# A nanobody against a CHAT domain-containing protein: side-chain changes and their predicted effects

The target is a CHAT domain-containing protein from Hyellaceae, and the binder is a nanobody; residues are numbered sequentially along each chain.

Target sequence: MATSRVDLLNPNPHTAYFSTIILEDRTAVIVNFPGGKTKIVWHKNKGKAAVTQEINQFRRGLENFYTQFDLALGQNLYRWLIQPFAKDLQQEQITTLVFIQDGLLRSIPMAALHDGKQFLIQKYAIALPLV

Starting nanobody sequence: EVQLQESGGGLVQAGGSLRLSCAASGRTSDIVKQGWFRQAPGKEREFVAEIYVDNGGTYYADSVKGRFTISRDNAKNTVYLQMNSLKPEDTAVYYCAANEDYDDDYDYWGQGTQVTVSS

Everything below, structures and outcomes alike, was computed rather than measured: the outcomes are predictions of binding that rest on how a model scored each interface.

## 1. Y52W and Y59F

With Y52W and Y59F together, the binder was predicted to bind more tightly than the starting design, by a clear margin. Both positions are in CDR2. Tyr52 had lain against the target's Gln83, and Trp52 kept that contact while also reaching Pro84. Tyr59 had touched Arg79 and hydrogen-bonded to Gln83; Phe59 gave up the hydrogen bond but lay against Tyr78, Arg79 and Gln83. A likely reason is the broader aromatic contact with this helical surface, though the pair was tested together and neither change can claim the credit. Both were carried forward, making a new baseline.

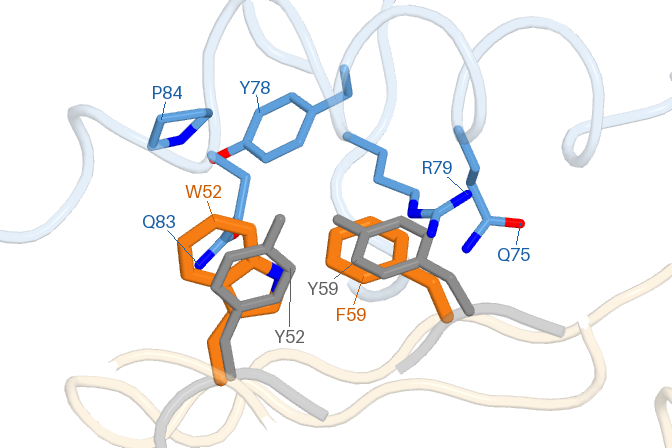
Close-up of Y52W and Y59F, with the old side chains in gray, the new ones in orange and target residues, including Arg79, Gln83 and Pro84, in blue. Dashes in these pictures mark polar contacts in a single prediction; some don't hold up in repeat predictions, and the text doesn't count them.

## 2. E50W

The predicted affinity conferred by E50W trailed that of the baseline by a wide margin. Glu50, in CDR2, had formed a salt bridge with the target's Arg79 and rested against its side chain. The model found no placement for Trp50 that could be trusted, so its contacts cannot be read. The probable cost was the negative charge: tryptophan is large and aromatic, but it cannot pair with arginine as an acid does. Glu50 was kept.

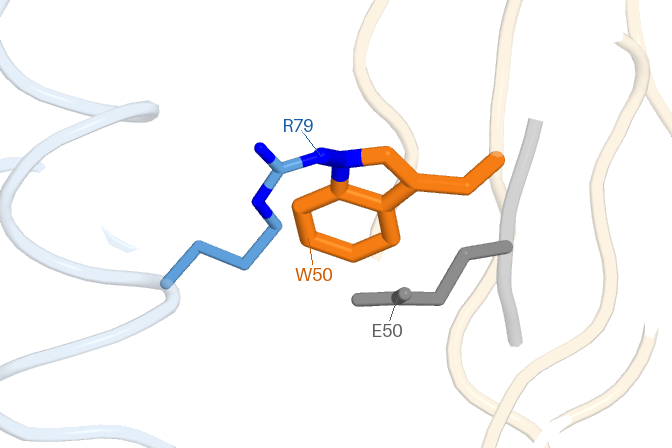
Close-up of E50W beside the target's Arg79.

## 3. D54I

Introducing D54I into the binder sharply decreased its predicted affinity for the target. Asp54, in CDR2, had sat against the target's Lys87. The pose modelled with Ile54 was too uncertain to show what replaced that contact. Aspartate offers a negative charge next to a positively charged lysine, while isoleucine offers only a greasy surface, and that difference may explain the drop. The baseline kept Asp54.

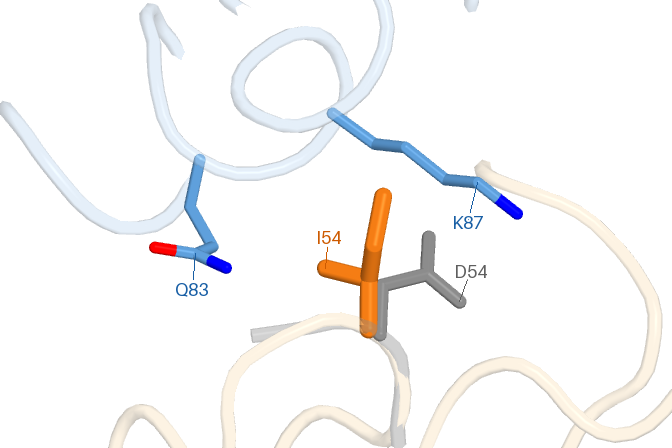
Close-up of D54I, laid onto the earlier design's pose, with the target's Gln83 and Lys87.

## 4. N55D and D104P

Tried together, N55D and D104P seemed to hurt predicted binding, plainly though not drastically. Asn55, in CDR2, had hydrogen-bonded to the target's Gln83. Asp104, in CDR3, had hydrogen-bonded to His43 and lain against it. Neither new residue was placed reliably. Proline has no side-chain group able to replace aspartate's hydrogen bond, which is one plausible source of the loss, but this trial could not separate the two changes. Neither was carried forward.

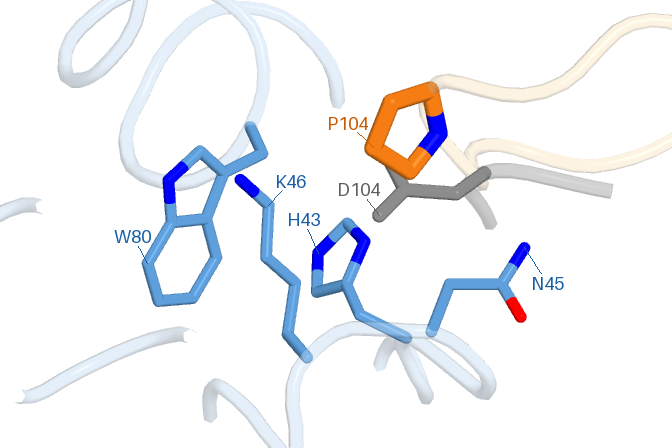
Close-up of D104P, with the target's His43, Asn45, Lys46 and Trp80.

## 5. D103F and D105L

With D103F and D105L, the binder was expected to bind far less tightly. Both positions are in CDR3. Asp103 had made only slight contact with the target's stretch from Val41 to Lys44. Asp105 was more engaged, with a salt bridge to Lys44 and a hydrogen bond to Asn45. No dependable pose emerged for the new pair. Two negative charges were lost close to a lysine, and leucine cannot form the salt bridge that Asp105 had made; that probably mattered, although the share owed to each change is unknown. Both aspartates stayed.

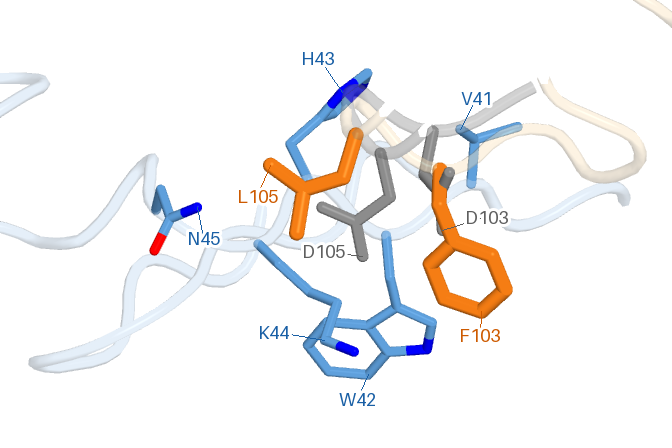
Close-up of D103F and D105L, with target residues from Val41 to Asn45.

## 6. G57N

The predicted affinity conferred by G57N exceeded that of the baseline by a large margin. Gly57, in CDR2, had made no lasting contact with the target. Asn57 hydrogen-bonded to Gln83 and lay against it. In CDR3, Asp104 also gained a hydrogen bond and contact with the target's Asn45. The simplest inference is that a small polar side chain gave glutamine a partner where glycine had none to offer. Asn57 joined the baseline.

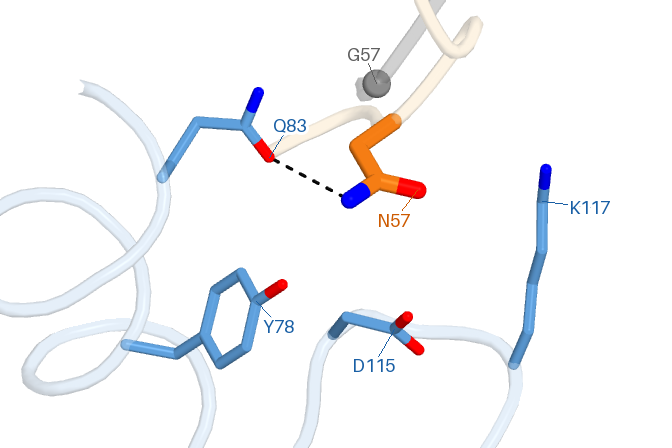
Close-up of G57N, with the target's Tyr78, Gln83, Asp115 and Lys117.

## 7. F59E

Introducing F59E into the binder greatly decreased its predicted affinity for the target. Phe59 had rested against Tyr78, Arg79 and Gln83. Glutamate's new contacts could not be read, because the model was unsure of the pose. An acid might look attractive beside Arg79, yet any benefit from its charge evidently did not make up for losing the aromatic ring. Phe59 was retained.

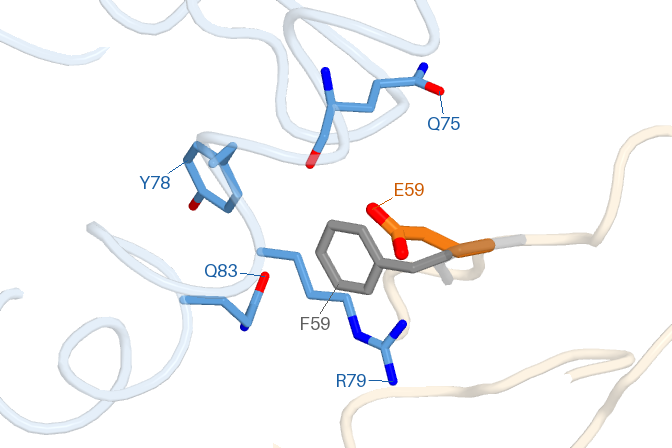
Close-up of F59E, with the target's Gln75, Tyr78, Arg79 and Gln83.

## 8. N55D

N55D, now tried alone, looked neutral for predicted binding. Asp55 kept the hydrogen bond to the target's Gln83 that Asn55 had made. Nearby, Asp54 gained a salt bridge with Lys87, and the side chain of Asn57 hydrogen-bonded to the backbone of Asp115. These additions brought no predicted gain, and the contacts do not explain why. The result does hint that D104P caused much of the earlier pair's loss, though the baseline had changed in between. Asn55 stayed in the baseline.

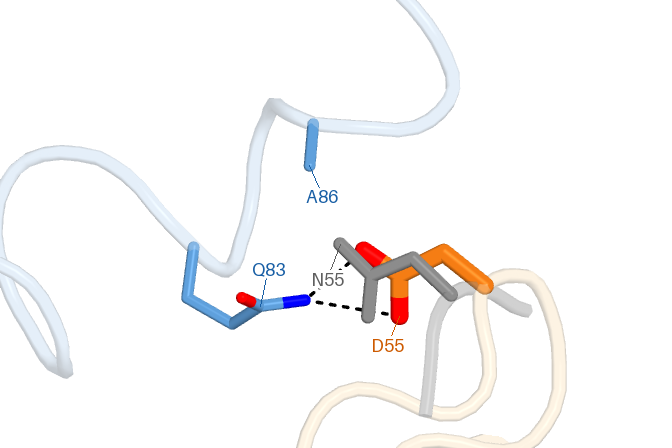
Close-up of N55D, with the target's Gln83 and Ala86.

## 9. F59Q

With F59Q, the binder was expected to bind far less tightly. Phe59 still spanned Tyr78, Arg79 and Gln83 in the baseline, and the model gave no reliable view of what glutamine did instead. Glutamine is uncharged, so the loss cannot be blamed on charge alone. Like the glutamate result, it fits a need for a nonpolar ring here. The baseline kept Phe59.

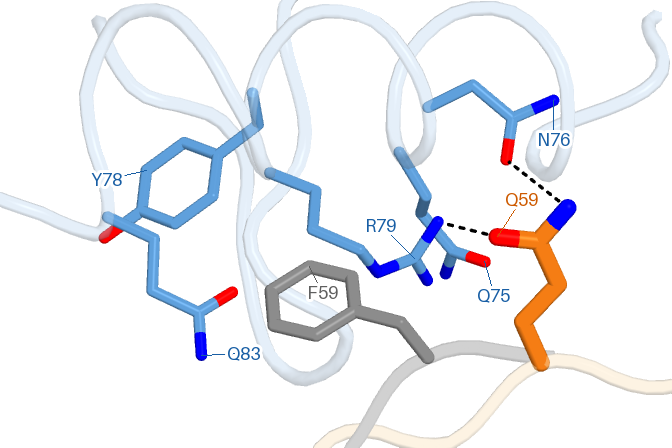
Close-up of F59Q, with target residues including Tyr78, Arg79 and Gln83.

## 10. F59S

The predicted affinity conferred by F59S fell far short of the baseline's. Serine replaced the same phenylalanine and its contacts with Tyr78, Arg79 and Gln83, and again the pose was too doubtful to interpret. Serine is small as well as polar, so it can cover little of the surface the ring had covered. Phe59 remained.

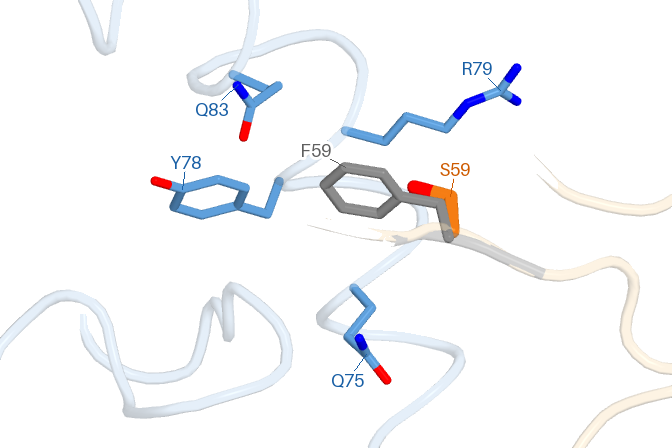
Close-up of F59S, laid onto the earlier design's pose, with the target's Gln75, Tyr78, Arg79 and Gln83.

## 11. N57R

Introducing N57R into the binder greatly decreased its predicted affinity for the target. Arg57 still touched Gln83 and formed a salt bridge with the target's Asp115, but the hydrogen bond from position 57 to Gln83 was gone. So was the one between Asp104 and Asn45. The new charge pair apparently did not repay what the longer side chain displaced. Asn57 was kept.

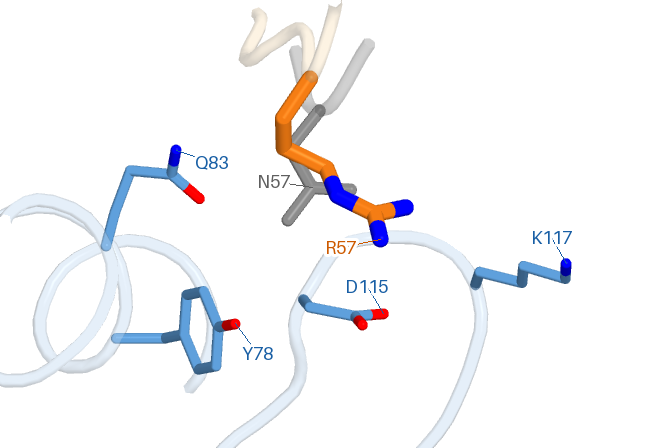
Close-up of N57R, with the target's Tyr78, Gln83, Asp115 and Lys117.

## 12. N55H

N55H seemed to hurt predicted binding badly. His55 exchanged the hydrogen bond to Gln83 for one to Gln90, and lay against Ala86 and Lys87. Asp54 gained a salt bridge with Lys87, while Asp104 lost its contacts with Asn45. The bulkier ring may have shifted the loop away from a better arrangement, but the contacts alone do not account for so large a drop. The baseline kept Asn55.

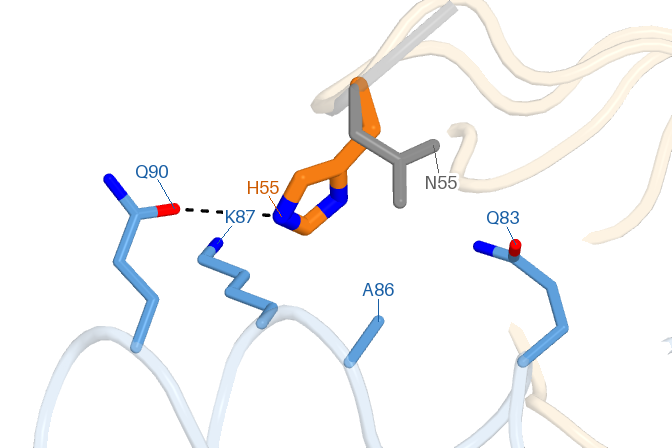
Close-up of N55H, with the target's Gln83, Ala86, Lys87 and Gln90.

## 13. N57G and Y102H

With N57G and Y102H together, the binder was expected to bind far less tightly. Gly57 lost both the hydrogen bond and the contact with Gln83. In CDR3, Tyr102 had touched Lys39, Val41 and Pro84; His102 kept the first two but lost Pro84. Asp104 also lost its contacts with Asn45. Since G57N had brought a large predicted gain, undoing it probably accounts for part of the drop, but the effect of His102 cannot be separated. Neither change was adopted.

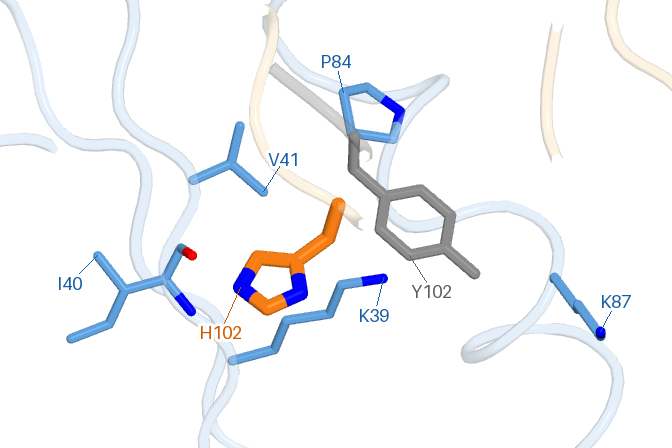
Close-up of Y102H, with target residues including Lys39, Val41 and Pro84.

## 14. N55Y

The predicted affinity conferred by N55Y trailed the baseline's by a wide margin. Tyr55 lost the hydrogen bond to Gln83, made one to Gln90 instead, and lay against Lys87 and Gln90. Asp54 gained a salt bridge with Lys87, but Glu50 lost its packing against Arg79. As with histidine, a bulky ring found new partners without any predicted benefit, which suggests that size is poorly tolerated here. Asn55 stayed.

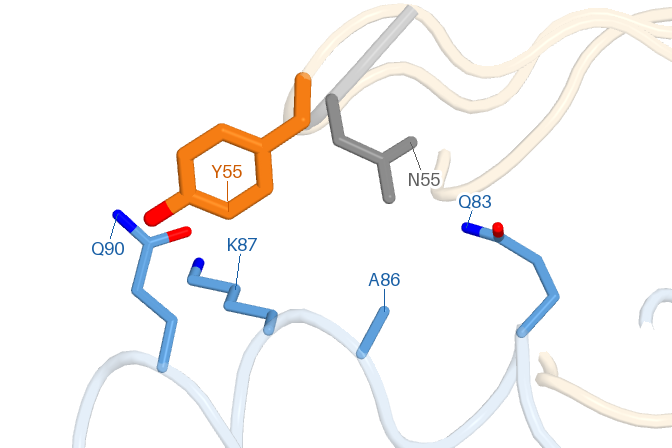
Close-up of N55Y, with the target's Gln83, Ala86, Lys87 and Gln90.

## 15. W52V

Introducing W52V into the binder greatly decreased its predicted affinity for the target. Trp52 had covered Gln83 and Pro84; the smaller Val52 reached only Gln83. Tyr102 also lost its contact with Lys39. Valine is nonpolar too, so the likely shortfall was in size and aromatic surface rather than greasiness. The baseline kept Trp52.

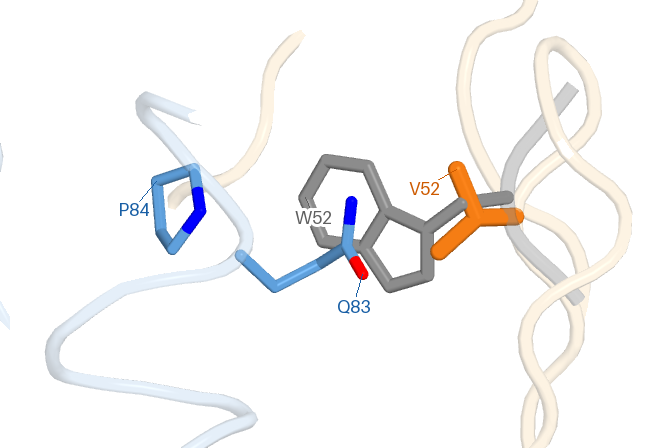
Close-up of W52V, with the target's Gln83 and Pro84.

## 16. Y102I

Y102I seemed to help predicted binding, by a clear margin. Ile102 kept Tyr102's contacts with Val41 and Pro84 but gave up the one with Lys39. Asp104 lost its contacts with Asn45. Counting contacts would not have forecast this result; one plausible reason is that a compact, nonpolar side chain suits valine and proline well. Ile102 was carried forward.

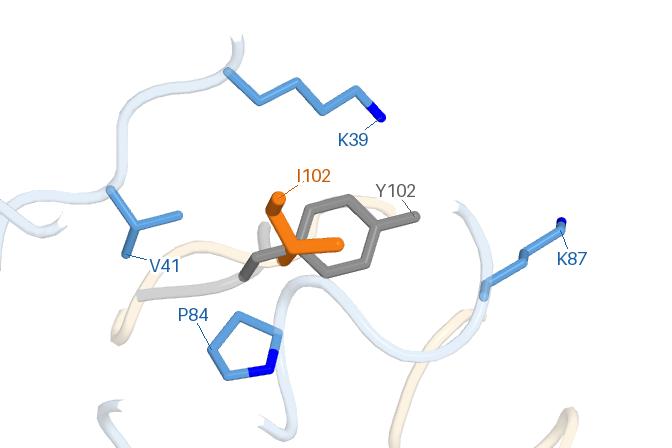
Close-up of Y102I, with the target's Lys39, Val41, Pro84 and Lys87.

## The design after all the trials

The best design overall carried Y52W, G57N, Y59F and Y102I, and was predicted to bind far better than the starting nanobody.

Final nanobody sequence: EVQLQESGGGLVQAGGSLRLSCAASGRTSDIVKQGWFRQAPGKEREFVAEIWVDNGNTFYADSVKGRFTISRDNAKNTVYLQMNSLKPEDTAVYYCAANEDIDDDYDYWGQGTQVTVSS

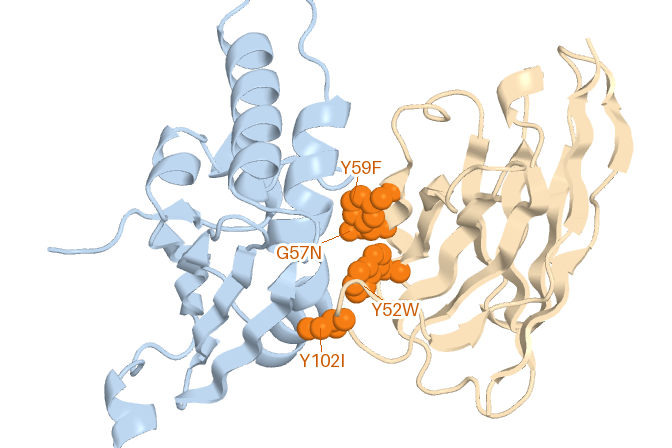
The whole final complex, with the target in pale blue, the binder in pale orange and the side chains that differ from the start as orange spheres.

## What this target wants from a binder

The predictions favor a CDR2 that combines aromatic surface with well-placed polar and acidic groups. Position 59 calls for phenylalanine against Tyr78, Arg79 and Gln83: glutamate, glutamine and serine all fared far worse. Position 52 favors tryptophan over the smaller valine, with Gln83 and Pro84 beneath it.

Acids suit the target's basic residues. Glu50 pairs with Arg79 and Asp54 with Lys87, and replacing either with a nonpolar residue carried a large predicted cost. In CDR3, Asp105 pairs with Lys44 and Asp104 hydrogen-bonds to His43. Keeping both seems prudent, though each was changed only alongside another residue.

Positions 55 and 57 favor modest polar side chains. Asparagine and aspartate were equivalent at 55, while histidine and tyrosine were much worse. At 57, asparagine was much better than glycine, and arginine did poorly despite its salt bridge with Asp115. Position 102 favors isoleucine over tyrosine against Val41 and Pro84; histidine there remains unresolved, having been tried only together with the loss of Asn57.

What to avoid, on these predictions, is polar replacement of Phe59, loss of the acids facing basic residues, and bulk at 55 or 57. A new salt bridge or hydrogen bond is no guarantee of a gain if it costs contacts already in place.